Biochemist: The target is a cytoplasmic protein from Caulobacter, possibly just one domain of it, with this sequence: MTTAAWTVRSLQAALSTRGGEALTARVVEGADPILLVTMHEQGDLEIFVSASDQQIAASVLLWPVDEQEDRHAFNEFLLKAQKLVPLSNFGIGTVGDRDYYELFGELAPSSSLDDILIELRVLAENAIEAASDLRSSFTPA

The starting minibinder is: MSAREELRRLAEEIKELMREYKSSGKDEEIEQEIIRLLQEFKEIYENNNASFFFLLLFAYLNFIFRRLQ

Structural biologist: All the structures and binding effects here are computed rather than measured, so they may be mistaken.

Biochemist: If the binder has E to W at position 12 and F to E at position 63, does it lose grip on the target?

Structural biologist: No, its predicted grip stays about the same. Position 12, in the binder's first helix, only grazes the target with either side chain. In the third helix, F63 lies against the target's A73, E76 and F77, while glutamate keeps only F77. Elsewhere, the binder's K15 gains contact with the target's F138 but loses a hydrogen bond to T139, and M18 and L56 shed some packing. The contacts don't explain why these losses cost so little. The starting design remains the reference for comparison.

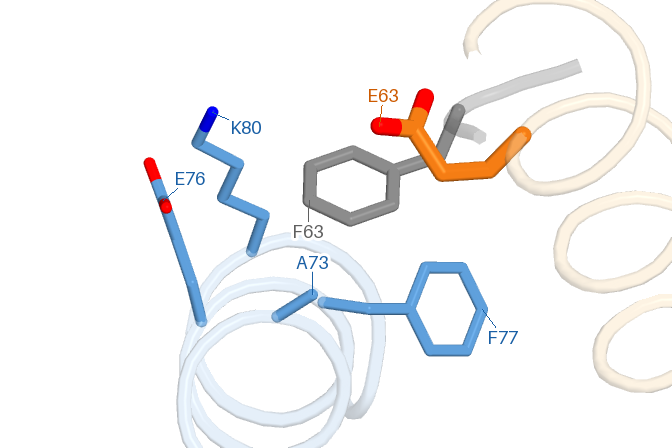
F to E at binder position 63 near the target's A73, E76 and F77, with the old side chain gray, the new one orange and target residues blue. In every panel, a dashed line is a polar contact in that particular model; the discussion ignores those that don't recur across predictions.

Biochemist: With L to Y at position 56, does the binder become less sticky?

Structural biologist: Yes, it is predicted to be less sticky, so the leucine stays. L56, in the third helix, sits among the target's F77, A81, L84, F90 and F138, a thoroughly hydrophobic patch. The tyrosine variant has no reliable bound structure, so I can only infer that a larger ring with a polar tip fits poorly there.

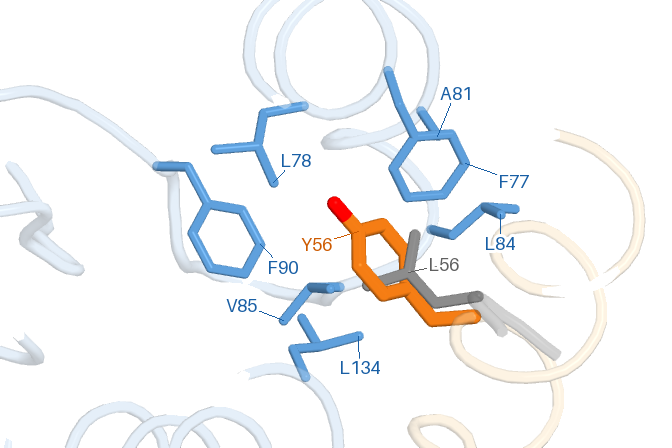
L to Y at binder position 56, with the target's F77, A81, L84 and F90.

Biochemist: Would R to K at position 8 hurt how the binder sticks?

Structural biologist: No, it should help, according to the prediction. R8, in the first helix, forms a salt bridge with the target's D133, whereas lysine hydrogen-bonds to that residue's backbone. The positive charge is preserved, and the smaller tip may suit this spot better, though the contacts alone don't establish why. This variant becomes the reference.

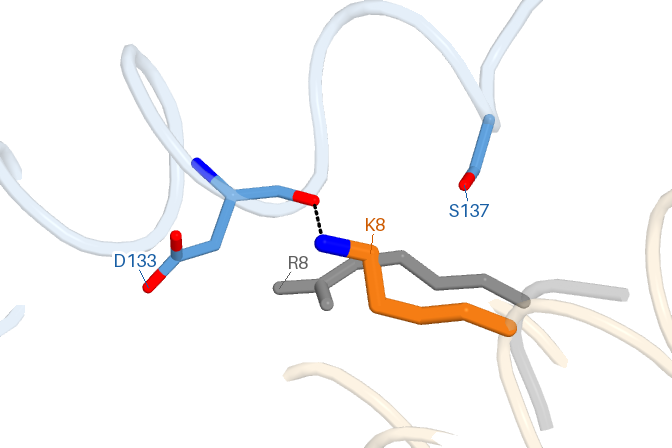
R to K at binder position 8, with the target's D133 and S137.

Biochemist: Does the grip loosen with K to Q at position 15 plus F to Y at position 63?

Structural biologist: Yes, the predicted grip loosens greatly, and neither change is kept. K15 reaches from the binder's first helix to the target's C-terminal end, hydrogen-bonding to the backbone of S137 and T139 and to the T139 side chain, and resting against A141. Tyrosine adds a hydroxyl to the ring beside the target's A73, E76 and F77. The variant cannot be placed on the target with confidence, and this pair alone doesn't tell us which change is responsible.

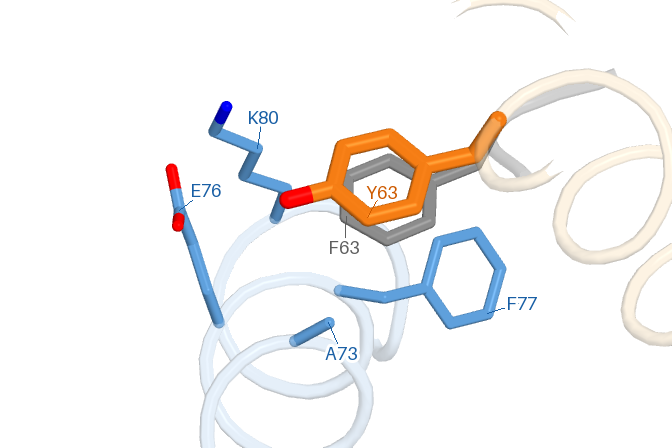
F to Y at binder position 63, with the target's A73, E76, F77 and K80.

Biochemist: Is the binder less sticky with only K to Q at position 15?

Structural biologist: Yes, far less sticky in the prediction, again without a dependable binding position. This change is enough to account for the previous result. Glutamine can donate hydrogen bonds, but it is shorter and uncharged, and it probably cannot hold the backbone around the target's S137 and T139 as lysine does. K15 stays.

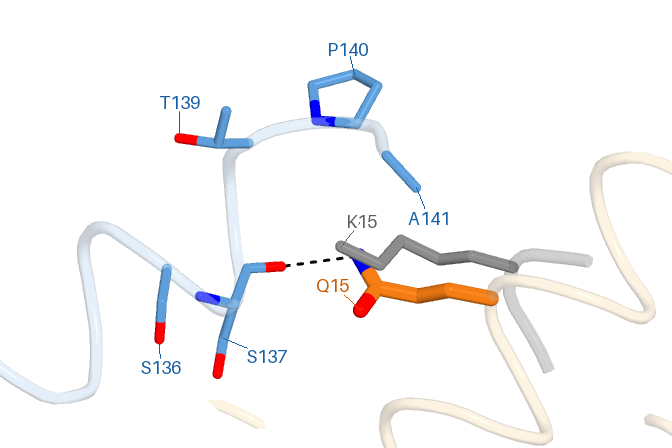
K to Q at binder position 15, with the target's S137, T139 and A141.

Biochemist: Would K to Q at position 15 hurt when paired with Y to F at position 60?

Structural biologist: Yes, it's predicted to hurt badly, and the reference stands. Y60, in the binder's third helix, lies against the target's F77, F138 and T139 and hydrogen-bonds to the T139 backbone. Phenylalanine lacks the hydroxyl for that bond. But no trustworthy complex emerges, just as with glutamine alone, so we learn little about position 60.

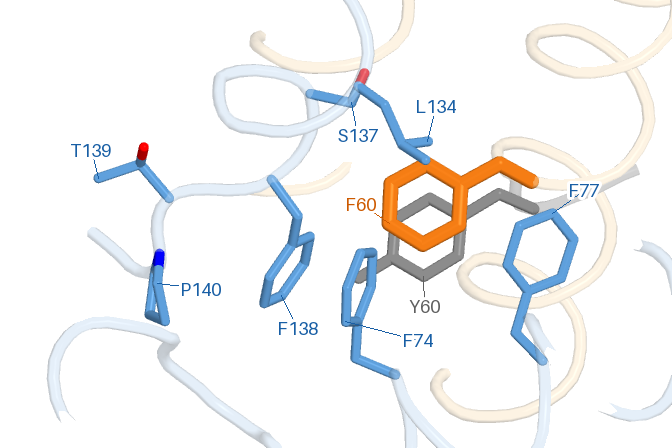
Y to F at binder position 60, with the target's F77, F138 and T139.

Biochemist: If we take R to K at position 4 and F to M at position 54, does the binder lose grip?

Structural biologist: No, the computed grip is much the same. Lysine preserves the salt bridges that R4 makes from the first helix to the target's E129 and D133, suggesting that either positive side chain can serve. In the third helix, F54 leans on the target's L134, while methionine merely brushes D133. The binder's neighboring F53 gains contact with the target's F90, which may compensate. Neither change is carried forward.

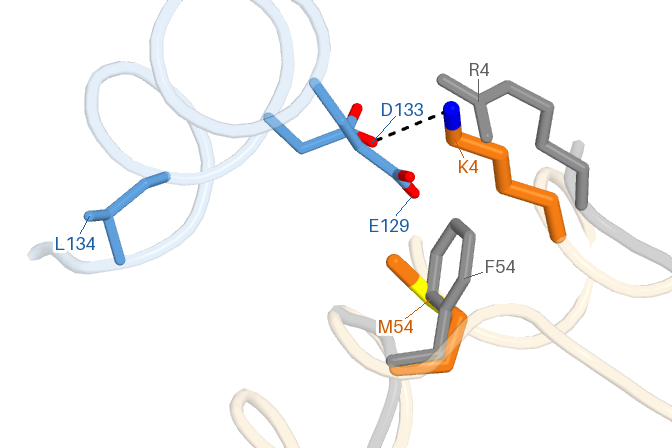
R to K at binder position 4 and F to M at position 54, with the target's E129, D133 and L134.

Biochemist: Does K to N at position 15 make the binder less sticky?

Structural biologist: Yes, predicted stickiness falls sharply, and the binding position becomes uncertain. Asparagine is neutral like glutamine and shorter still. Both results suggest that the hydrogen bonds to the target's S137 and T139 need lysine's reach, its charge or both. The reference is unchanged.

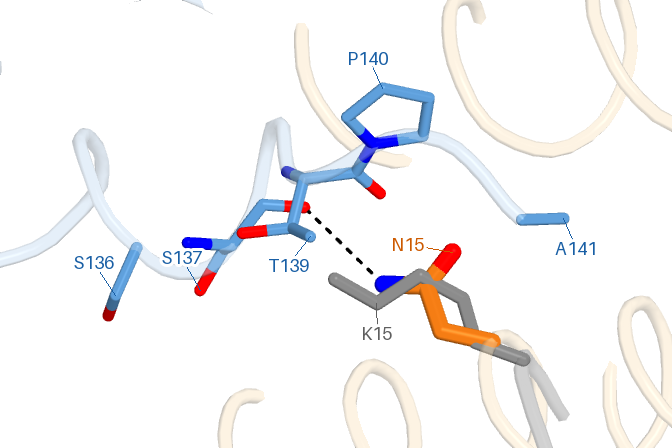
K to N at binder position 15, with the target's S137, T139 and A141.

Biochemist: Would F to M at position 53, together with F to Y at position 63, hurt binding?

Structural biologist: No, it's predicted to help a great deal. F53, near the start of the binder's third helix, nestles against the target's V85, N126, E129, A130 and L134. Methionine keeps all of these and also reaches F90, perhaps because a flexible chain follows the surface better than a rigid ring. Y63 still rests on the target's A73 and F77, and now hydrogen-bonds to the A73 backbone and to E76, which suits a patch that is partly oily and partly polar.

Elsewhere, the binder's K8 gains contact with the target's L134, and L56 with V85, while Y60 loses its hydrogen bond to the T139 backbone. I can't divide the credit between the changes. Both enter the new reference, alongside K8.

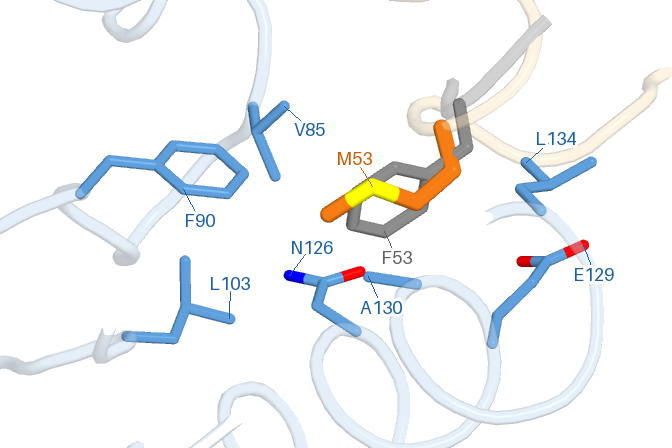
F to M at binder position 53, with the target's V85, F90, N126, E129, A130 and L134.

Biochemist: Does the grip loosen with L to E at position 57 and I to V at position 64?

Structural biologist: Yes, the modelled grip loosens drastically, with no convincing bound arrangement. Both positions are in the third helix, where L57 covers the target's S137 and F138, and I64 meets P140. Glutamate would put a charge against an aromatic ring, and valine would shorten the reach to the proline. Either could contribute, and both are dropped.

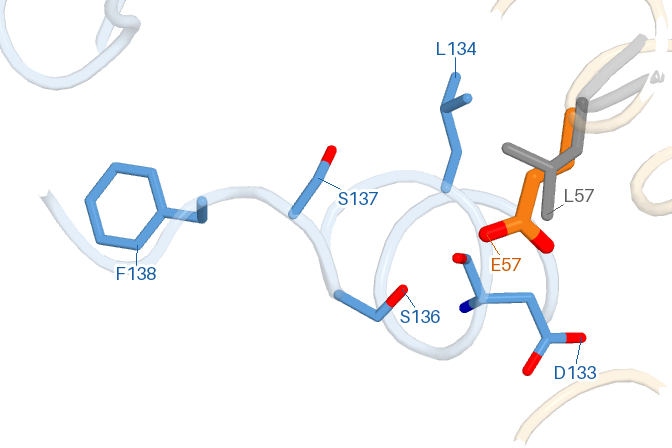
L to E at binder position 57, with the target's S137 and F138.

Biochemist: On this reference, does K to Q at position 15 with Y to F at position 60 reduce stickiness?

Structural biologist: Yes, by a large predicted margin. Here the binder's K15 still holds the target's S137 and T139, and Y60 sits against F74, F77, F138 and T139. The variant again has no credible placement, so M53 and Y63 apparently cannot make up for this pair. We keep the reference.

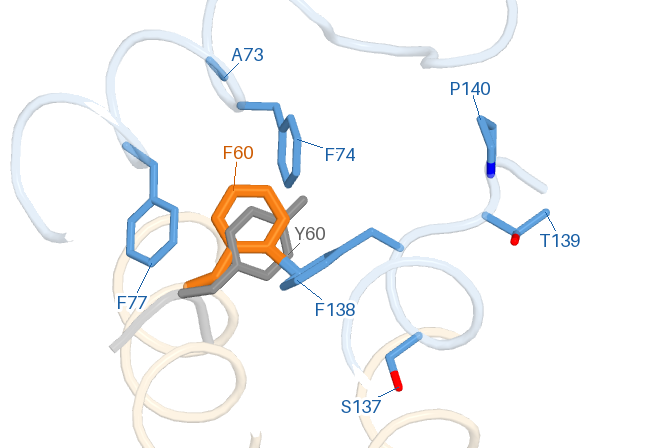
Y to F at binder position 60, with the target's F74, F77, F138 and T139.

Biochemist: Would Y to F at position 60 hurt by itself?

Structural biologist: Yes, it's expected to hurt severely. Yet phenylalanine touches the same target residues, F74, F77, F138 and T139, and the tyrosine in this reference has no steady hydrogen bond to lose. The hydroxyl seems to matter in a way the contacts don't reveal. Y60 stays.

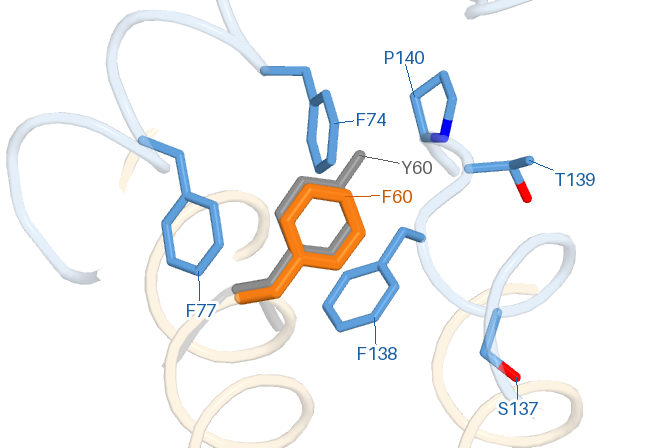
Y to F at binder position 60, among the target's F74, F77, F138 and T139.

Biochemist: If R to E at position 9 accompanies Y to F at position 60, does the binder lose grip?

Structural biologist: Yes, its predicted grip is far looser. Position 9, in the first helix, makes no lasting contact with the target under either charge, and F60 again keeps the tyrosine's neighbors. Removing the hydroxyl is sufficient for a large loss, and the charge reversal doesn't rescue it. Neither is adopted.

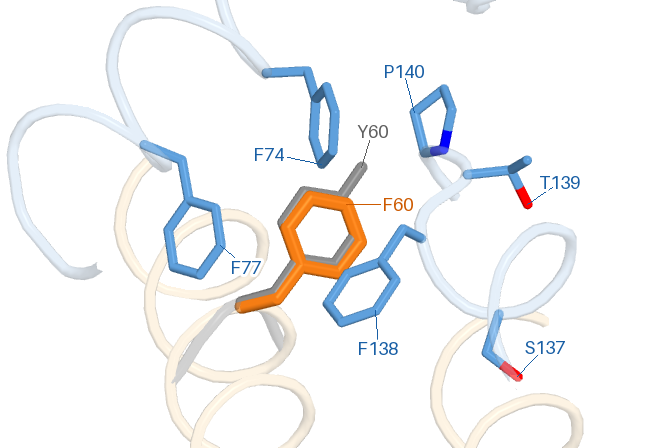
Y to F at binder position 60, beside the target's F74, F77, F138 and T139.

Biochemist: With R to G at position 19 and F to V at position 54, is the binder less sticky?

Structural biologist: Yes, much less sticky by prediction, so both are set aside. The binder's R19 touches the target's A141. Glycine loses that contact and may also destabilize the first helix. Valine gives up F54's contact with the target's L134 and only skims D133. The binder's K8, L56 and L57 find new contacts, but K8 leaves L134 and K15 loses its bonds to the S137 and T139 backbone. Methionine at position 54 also loses L134 with little apparent cost, so I suspect the disturbance around K15, though neither change is isolated.

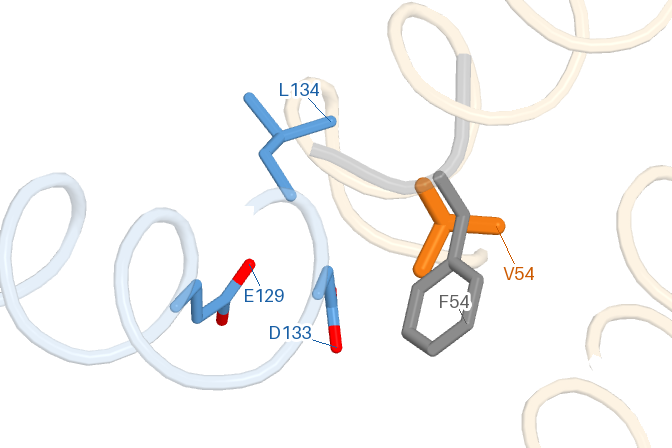
F to V at binder position 54, with the target's E129, D133 and L134.

Biochemist: Would R to Y at position 4 and K to Y at position 15 hurt?

Structural biologist: Yes, they're predicted to hurt greatly, leaving no well-defined complex. Tyrosine cannot replace R4's salt bridge to the target's D133, and it is an unlikely substitute for K15's flexible, charged arm at S137 and T139. This fits the other replacements of K15, although position 4 may contribute too. The reference holds.

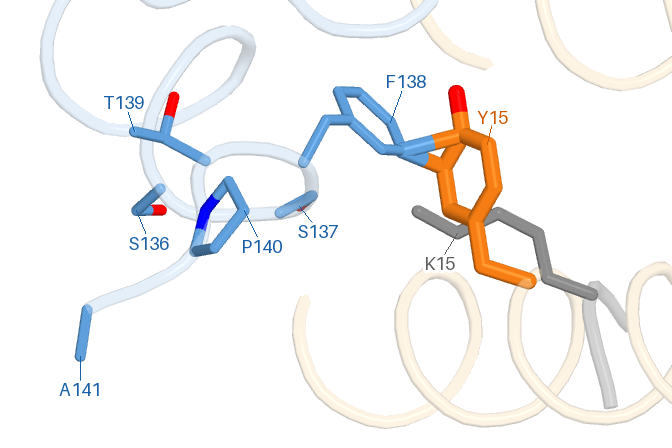
K to Y at binder position 15, with the target's S137, T139 and A141.

Biochemist: Does L to Y at position 57 loosen the grip?

Structural biologist: Yes, the computed grip is far weaker. Locally, tyrosine looks attractive: it keeps the target's S137 and F138, adds L134 and hydrogen-bonds to S137. However, the binder's K8 loses L134, K15 loses A141, and Y63 loses its bond to the A73 backbone. The bulky ring may shift the binder enough to spoil contacts on both helices. L57 is retained.

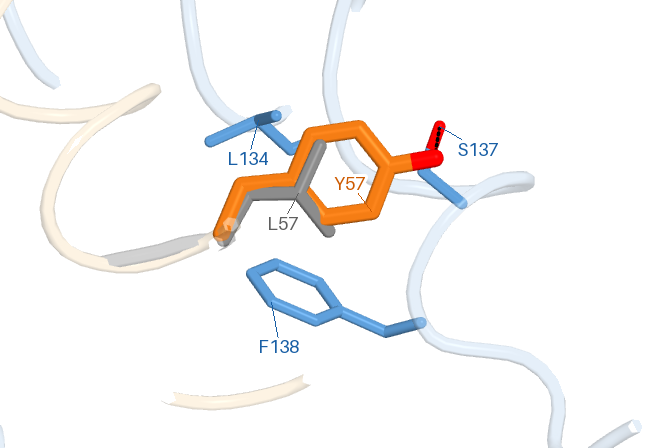
L to Y at binder position 57, with the target's L134, S137 and F138.

Biochemist: Does I to R at position 64 make the binder less sticky?

Structural biologist: Yes, predicted stickiness drops steeply, and isoleucine stays. Arginine still touches the target's P140, while the binder's K15 gains a hydrogen bond to the S136 backbone and M18 loses A141. These small shifts don't explain so large an effect, but a compact hydrophobic side chain may cover the proline better than a long, charged one.

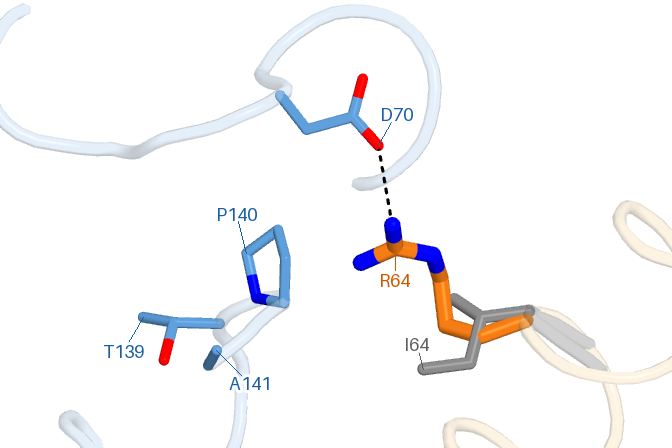
I to R at binder position 64, with the target's T139, P140 and A141.

Biochemist: Which design comes out best overall?

Structural biologist: The one with R to K at position 8, F to M at position 53 and F to Y at position 63. It is predicted to bind far better than the start, with a confidently modelled interface: MSAREELKRLAEEIKELMREYKSSGKDEEIEQEIIRLLQEFKEIYENNNASFMFLLLFAYLNYIFRRLQ

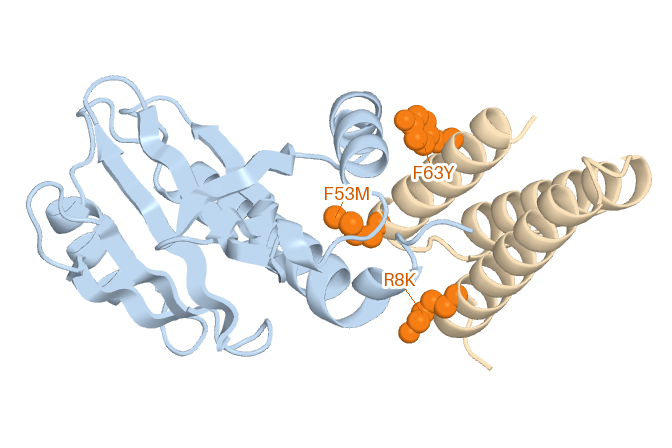
The final complex, with the target pale blue, the binder pale orange and the side chains that differ from the start as orange spheres.

Biochemist: So what does this target want from a binder?

Structural biologist: The predictions favor a largely hydrophobic third helix against the target's F77, V85, F90, L134 and F138. That means leucines at binder positions 56 and 57, tyrosine at 60, and isoleucine at 64 against the target's P140. M53 and Y63 are favored as a pair, offering flexible packing and hydrogen bonds to the target's A73 and E76.

On the first helix, they favor lysine at 15 to hold the target's S137 and T139, lysine over arginine at 8, and a positive side chain at 4 facing the target's D133. They argue against replacing K15 with a neutral residue, removing Y60's hydroxyl, putting tyrosine at 56 or 57, or placing arginine at 64. Pairs that include glutamate at 57 or glycine at 19 also fare poorly, though those changes are never seen alone.